# Nanobody variants against Bacillota small ribosomal subunit protein bS6

Target, bS6: MVNKYESIFIISPEVSEDDTKAIVEKIKGVIESHGQLESIDEWGKRKLAYPIKYHNEGYYVLVNFSSEPNFPHELERMYKITDGIIKNIIIKKDK

Starting nanobody, numbered sequentially along the chain: EVQLVESGGGLVKPGGSLRLSCAASGFTDSIQQMAWFRQAPGKEREFVSAIHFLVPPSYADSVKGRFTISRDNAKNSLYLQMNSLRAEDTAVYYCAASTSIQLKAPYEYWGQGTLVTVSS

A model of the two together, with the target as the first chain:
Amino acid sequence: MVNKYESIFIISPEVSEDDTKAIVEKIKGVIESHGQLESIDEWGKRKLAYPIKYHNEGYYVLVNFSSEPNFPHELERMYKITDGIIKNIIIKKDK
Amino acid sequence: EVQLVESGGGLVKPGGSLRLSCAASGFTDSIQQMAWFRQAPGKEREFVSAIHFLVPPSYADSVKGRFTISRDNAKNSLYLQMNSLRAEDTAVYYCAASTSIQLKAPYEYWGQGTLVTVSS
């Protein structure tokens, strides 16, 4: 059974441009290993709606993917152990 | 599903203020962003303001500095404080919600609207 998901992760503004690219590629690879990456949209640096870990901005990356239901839990774990990622959300899409 | 009900519309003089409310009910945990739109007679519905739960609020140029959007997560409510009202603000105001975190996603849920009339 394959479901569609929408996810955003926010990278600390203290992370260098090169390390930001490395984080994005790491997450892209994790998604491609466990499902199908449908799109990736880097919103870039933006102000946060509220401060996170004393930052007022972050680098936003939106991904759309499809996978089996088990994978979003693994993706969330990968987000939480990846230094530089300060926030994540994973949303299951209906239909 | 999600239901949206607006309130707080009415008749007000130019320069006056009104506060609109939008009560969300149903499966509100899925909502990722909310917005106010308005439609004046004979015109297309236009964007007024939006609140995305991850980025700061946005405003149409015509209302910046006069309107303030806010929300109360505990009450699942969206508000629009409208100050320094003008005749051109006369419209039916609609509350809208989306379950997508994308900034330009279509709004999936709409309220019935509340009429604001700004007249001498």

All structures and binding effects described here were computed, and none was measured.

## CDR2 and CDR3 side chains

Leu54→Phe/Pro56→Glu changed two CDR2 residues of the starting nanobody. Leu54 had packed against target Ile8 and Ile89, with backbone hydrogen bonds to Ala49 and Tyr60, while Pro56 had rested on target Lys47 and Leu48. The change seemed to hurt predicted binding. No reliable pose emerged to explain why, and the parent sequence, meaning the best design so far, stayed unchanged.

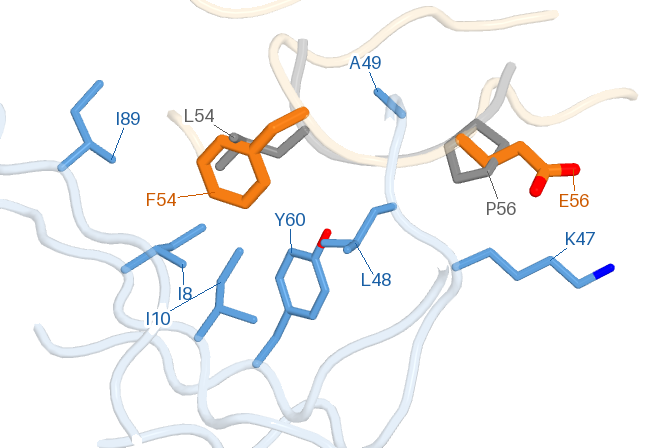
Leu54→Phe/Pro56→Glu, with old side chains gray, new ones orange, and target residues including Ile8, Lys47 and Tyr60 blue. Only one of the repeated predictions is pictured each time, with dashes for its possible hydrogen bonds; the text counts only contacts that most of the models share.

Gln102→Phe replaced a CDR3 residue that had lain against target Leu62. In the predictions, this variant fell far short of the parent sequence. It could not be placed with confidence, but the rigid ring may have been too bulky for the site.

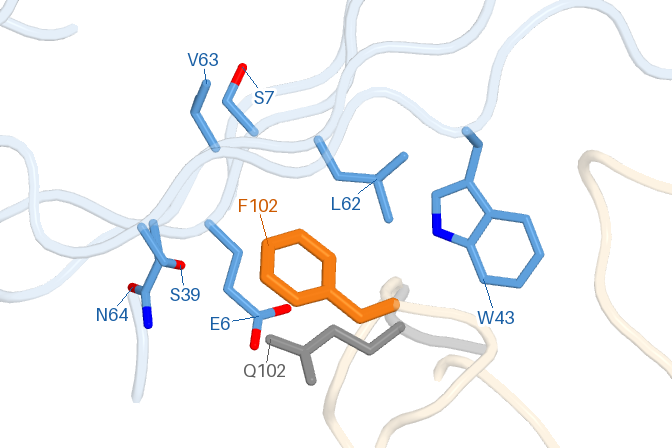
Gln102→Phe with target residues including Glu6, Trp43 and Leu62.

Phe53→Ile removed a CDR2 ring that had only grazed target Ala49 and Tyr50. Predicted binding strength grew greatly, and the variant became the parent sequence. Ile53 brushed the same residues plus target Ile89, and binder Pro56 gained packing against target Ala49. With so little direct contact, the smaller side chain probably helped by letting the loop settle.

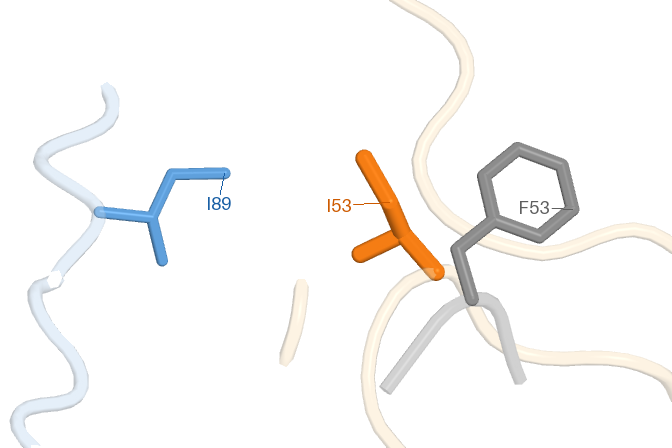
Phe53→Ile beside target Ile89.

Val55→Thr/Ser100→Asp altered a valine that had packed against target Tyr60 and a serine that had hydrogen-bonded to target Glu6. Computed affinity decreased sharply, and no dependable pose was obtained. Aspartate may have repelled Glu6, and threonine made a hydrophobic contact more polar, but the two effects were not separated.

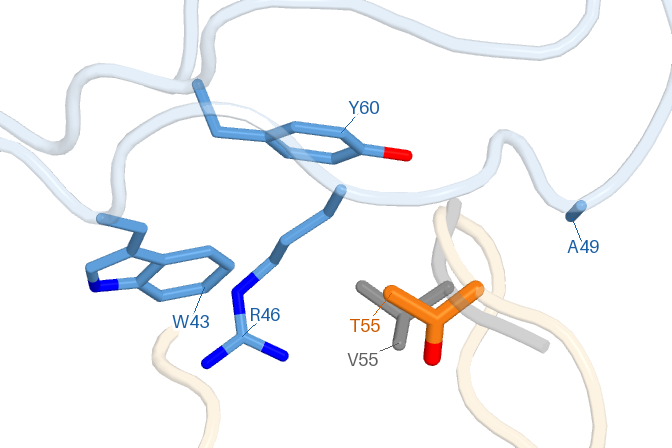
Val55→Thr, laid onto the earlier design's pose, with target Trp43, Arg46, Ala49 and Tyr60.

Val55→Ile enlarged the binder side chain resting on target Tyr60. The nanobody was expected to bind about as tightly, so Val55 stayed. Isoleucine reached target Trp43 as well as Tyr60, suggesting room for another carbon but little reward for it.

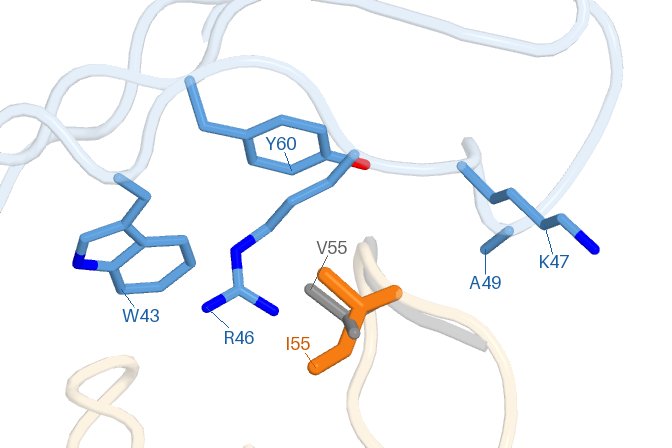
Val55→Ile with target residues including Trp43 and Tyr60.

Ser100→Thr/Leu103→Phe changed the serine bonded to target Glu6 and the leucine lying against target Trp43. Modelled binding was much weaker than for the parent sequence. The pose was uncertain, though either the added methyl group or the larger ring could have crowded CDR3.

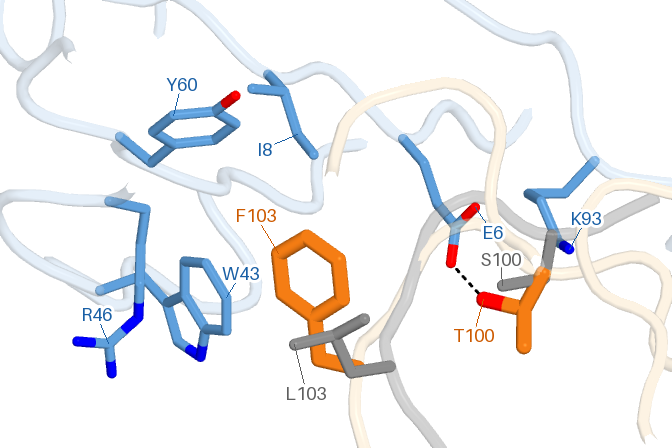
Ser100→Thr/Leu103→Phe with target residues including Glu6, Trp43 and Arg46.

Pro56→Ala/Ile101→Leu involved both loops. Pro56 had contacted target Lys47, Leu48 and Ala49, while Ile101 had packed against target Glu6, Ile8 and Ile89, with a backbone hydrogen bond to Glu6. The change appeared to help predicted binding, and both mutations entered the parent sequence.

Ala56 packed only against target Lys47 but formed a backbone-to-backbone hydrogen bond with it, plausibly because alanine has the amide hydrogen that proline lacks. Leu101 kept the earlier contacts and added target Ser7 and Ile91. Binder Leu54 also gained target Ile89, and binder Leu103 gained target Arg46. Either mutation could have supplied the benefit.

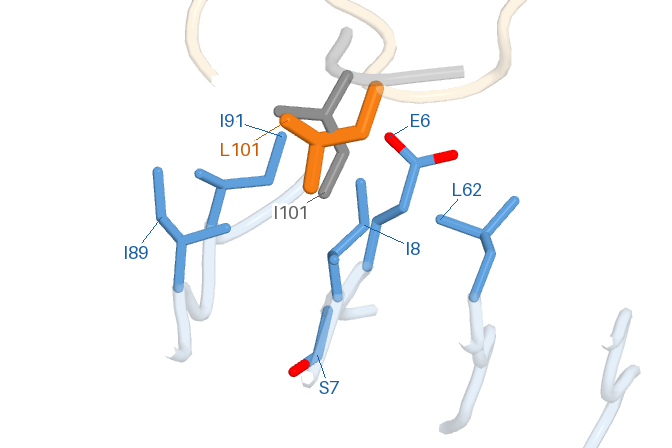
Ile101→Leu with target Glu6, Ser7, Ile8, Leu62, Ile89 and Ile91.

Ile53→Trp replaced a binder residue in light contact with target Ala49, Tyr50 and Ile89. The variant was predicted to underperform the parent sequence. Tryptophan still skimmed Ala49 and Tyr50 but lost Ile89. As with phenylalanine, an aromatic ring seemed a poor fit for this part of CDR2.

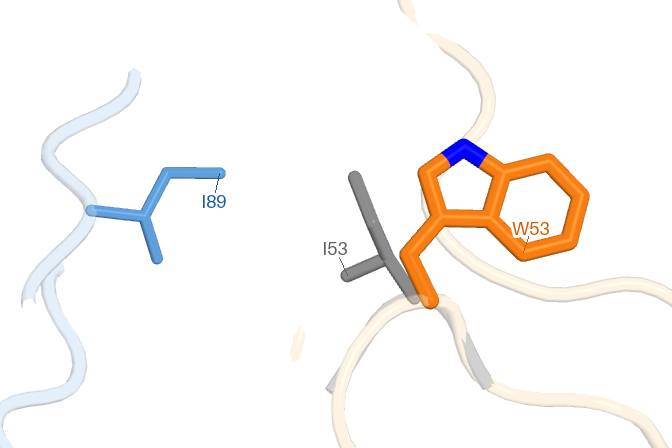
Ile53→Trp beside target Ile89.

## Contacts along the target's strands

Gln32→Lys/Gln102→Asn changed a CDR1 glutamine that had touched target Ile91 and a CDR3 glutamine that had touched target Leu62. Computed binding strength grew, and both mutations were carried forward. Each new residue kept the same partner, while binder Leu54 lost its packing against target Ile89. These contacts did not explain the gain or show which mutation produced it.

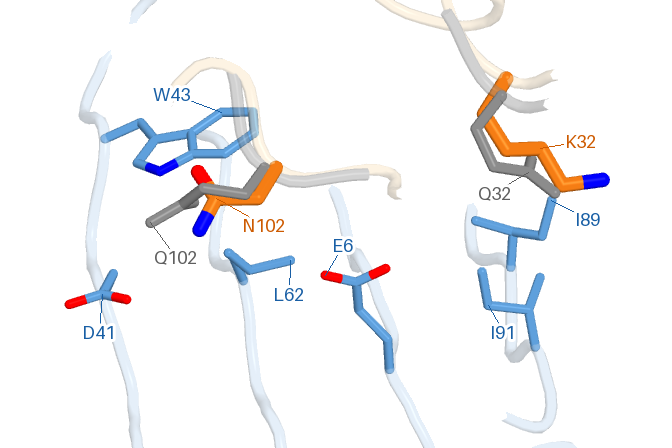
Gln32→Lys/Gln102→Asn with target residues including Leu62 and Ile91.

Val55→Tyr/Leu101→Lys replaced the valine on target Tyr60 and the leucine spanning target Glu6, Ser7, Ile8, Ile89 and Ile91. Predicted affinity decreased steeply, and the variant had no trustworthy pose. Placing a charge among three isoleucines was probably costly, although the bulky tyrosine may also have interfered.

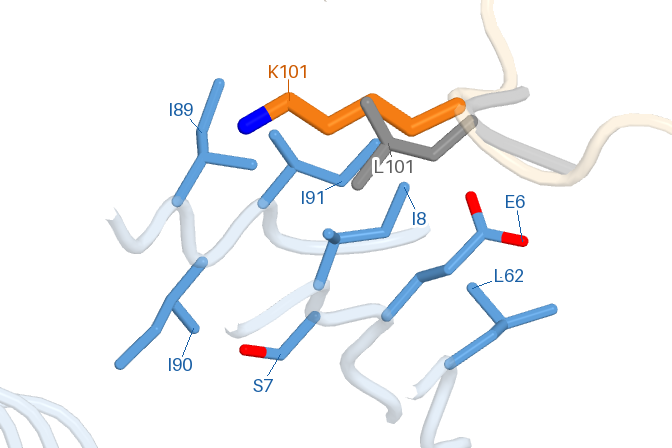
Leu101→Lys, laid onto the earlier design's pose, with target residues including Ile8, Ile89 and Ile91.

Leu101→Tyr/Leu103→Met exchanged the binder leucines that had covered the target's isoleucine patch and its Trp43 and Arg46, respectively. The nanobody was expected to bind far less tightly. Tyr101 kept the backbone bond and isoleucine contacts but stopped packing against target Glu6 and Ser7, while Met103 retained both partners.

Elsewhere, binder Lys32 lost target Ile91, and binder Leu54 traded target Lys87 for Ile89. Binder Val55 reached target Arg46, and binder Lys104 formed a salt bridge with target Asp41. This suggested a shifted interface, perhaps to accommodate the ring, whose new contacts did not repay the losses.

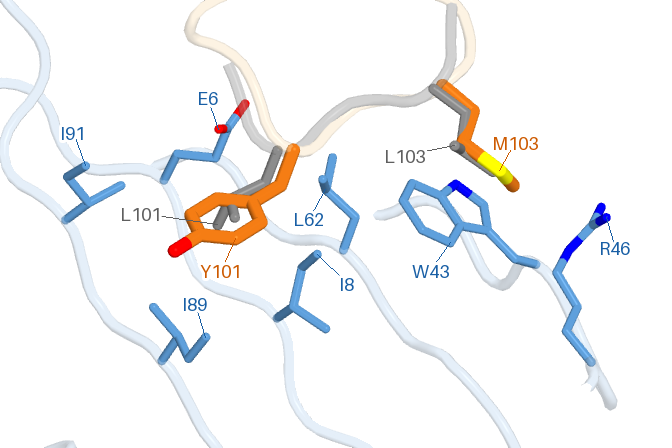
Leu101→Tyr/Leu103→Met with target residues including Ile8, Trp43, Arg46 and Ile91.

Ile53→Thr/Leu54→Phe altered neighbouring CDR2 residues. Ile53 had brushed target Ala49, Tyr50 and Ile89, and Leu54 had packed against target Ile8 and Lys87. Modelled binding weakened greatly. Thr53 lost Ile89, while Phe54 kept both backbone hydrogen bonds but exchanged Ile8 for Ile89. Both variants containing Phe54 fared poorly, hinting that leucine fitted better, although neither isolated that mutation.

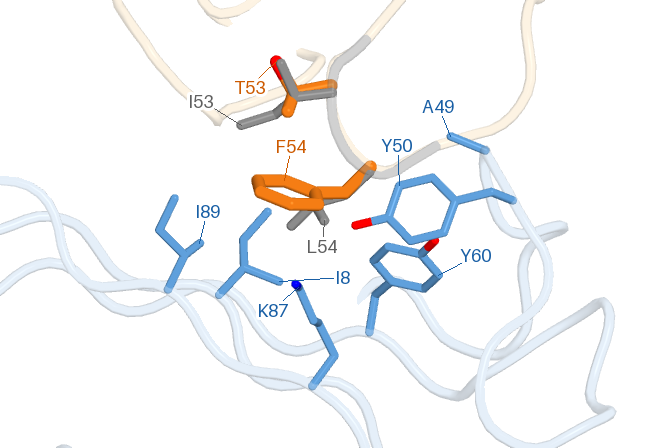
Ile53→Thr/Leu54→Phe with target Ile8, Ala49, Tyr50, Tyr60, Lys87 and Ile89.

Thr99→Trp/Leu101→His changed a CDR3 threonine that had just reached target Ile91, along with the leucine on the isoleucine patch. The change seemed to hurt predicted binding badly. Trp99 made no lasting contact. His101 added a hydrogen bond to target Glu6 but lost packing against Glu6 and Ser7, and the salt bridge from binder Lys104 to target Asp41 appeared again. A polar ring probably suited the patch less well, though tryptophan may have contributed.

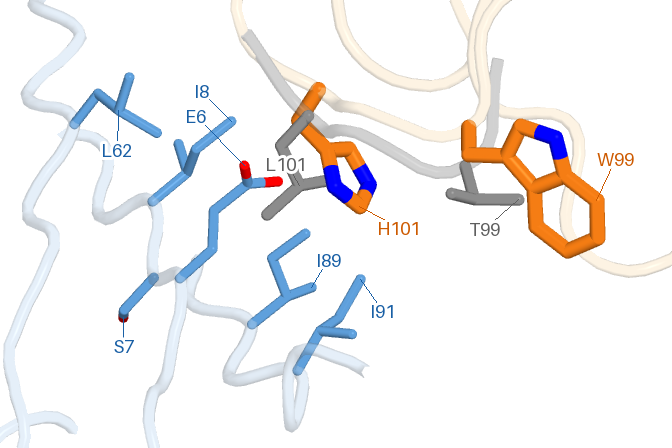
Thr99→Trp/Leu101→His with target residues including Glu6, Ile8 and Ile91.

## The rim and centre of the interface

Pro106→Gly replaced a CDR3 residue that had made no consistent contact with the target. The variant roughly matched the parent sequence in predicted binding, and proline was retained. Glycine made no stable contact either, suggesting that the proline ring mattered little here.

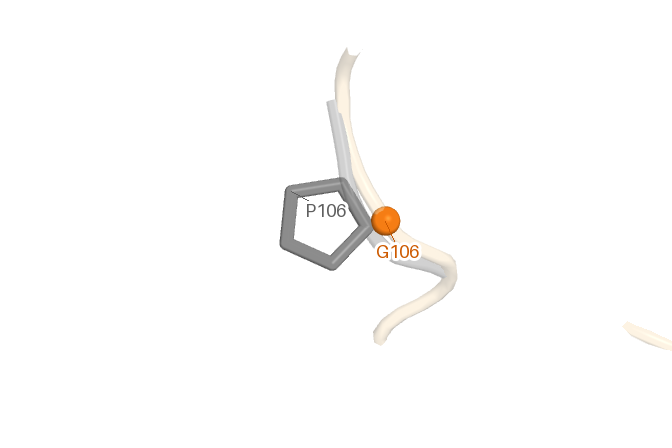
Pro106→Gly, with no target residue near enough to be drawn.

Leu101→Thr shortened the binder side chain spanning target Glu6, Ser7 and the three isoleucines. Computed binding strength shrank. Threonine kept the backbone bond and added a hydrogen bond to Glu6, but packed only against target Ile8 and Ile91. This single mutation suggested that broad nonpolar coverage was worth more than another polar bond.

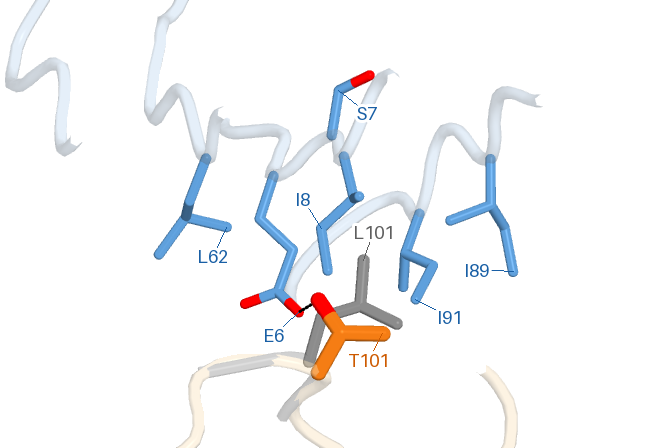
Leu101→Thr with target residues including Glu6, Ile8, Ile89 and Ile91.

Ile53→Val trimmed the CDR2 residue that had lightly touched target Ala49, Tyr50 and Ile89. Predicted affinity was approximately maintained, and Ile53 stayed. Valine no longer reached Ile89, but binder Leu54 gained packing there. Either compact, branched hydrophobic residue apparently served at position 53.

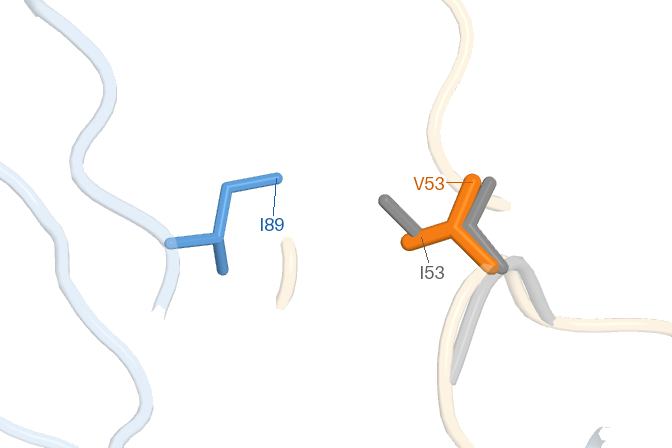
Ile53→Val beside target Ile89.

Lys32→Gln/Leu101→Lys replaced the lysine resting on target Ile91 and the leucine covering the isoleucine patch. Modelled binding was far weaker than for the parent sequence. Gln32 had no persistent contact. Lys101 still lay against the three isoleucines but lost its backbone bond to target Glu6 and its packing against Glu6 and Ser7. Binder Ser100 also lost its bond to Glu6, while binder Lys104 gained a salt bridge with target Asp41. Charge at position 101 again looked unfavorable, although it was never tested alone.

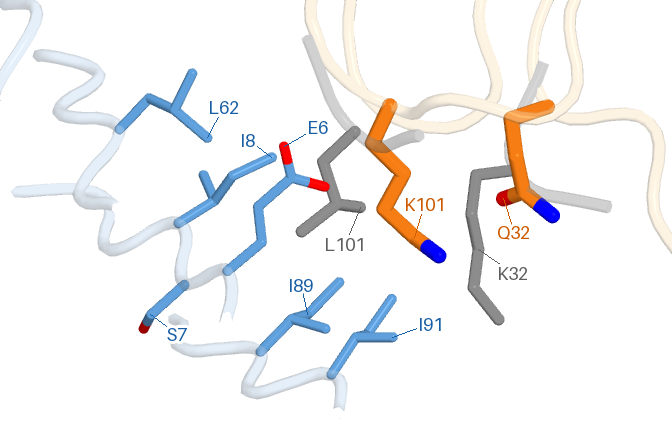
Lys32→Gln/Leu101→Lys with target residues including Glu6, Ile8, Ile89 and Ile91.

## The whole interface

The best design carried Gln32→Lys/Phe53→Ile/Pro56→Ala/Ile101→Leu/Gln102→Asn. It was predicted to bind far better than the starting nanobody, and its interface was modelled with confidence.

Final sequence: EVQLVESGGGLVKPGGSLRLSCAASGFTDSIKQMAWFRQAPGKEREFVSAIHILVAPSYADSVKGRFTISRDNAKNSLYLQMNSLRAEDTAVYYCAASTSLNLKAPYEYWGQGTLVTVSS

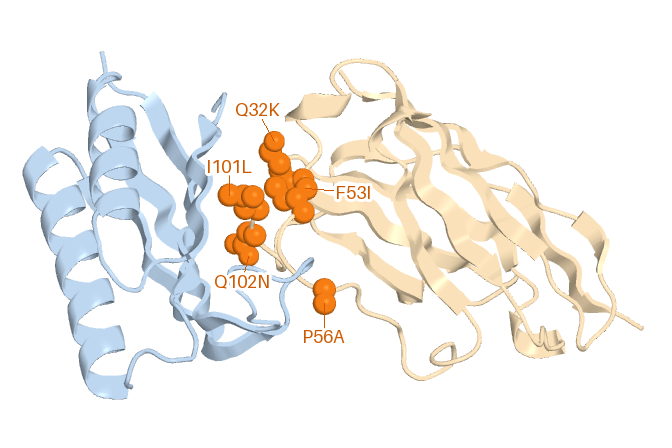
The final complex, with the target pale blue, the binder pale orange, and side chains that differ from the start as orange spheres.

In CDR3, the predictions favored leucine at position 101, covering target Ile8, Ile89 and Ile91 while holding a backbone hydrogen bond to Glu6. Around it, they favored a small hydrogen-bonding Ser100 at target Glu6, a modest amide such as Asn102 on target Leu62, and an aliphatic Leu103 against target Trp43 and Arg46. Lys32 in CDR1 added packing on target Ile91.

In CDR2, they favored isoleucine or valine at positions 53 and 55, with the latter position resting on target Tyr60. Leu54 supplied packing against target Ile8 and Lys87, and the backbones of Leu54 and Ala56 paired with target Ala49 and Lys47, respectively.

The predictions disfavored aromatic rings at binder positions 53 and 102, and threonine at 101. On the evidence of paired mutations only, they also argued against charged or aromatic residues at 101, rings at 54, 55 and 103, and acidic residues at 56 and 100. Extra hydrogen bonds or salt bridges did not rescue any variant that gave up the packing of Leu101.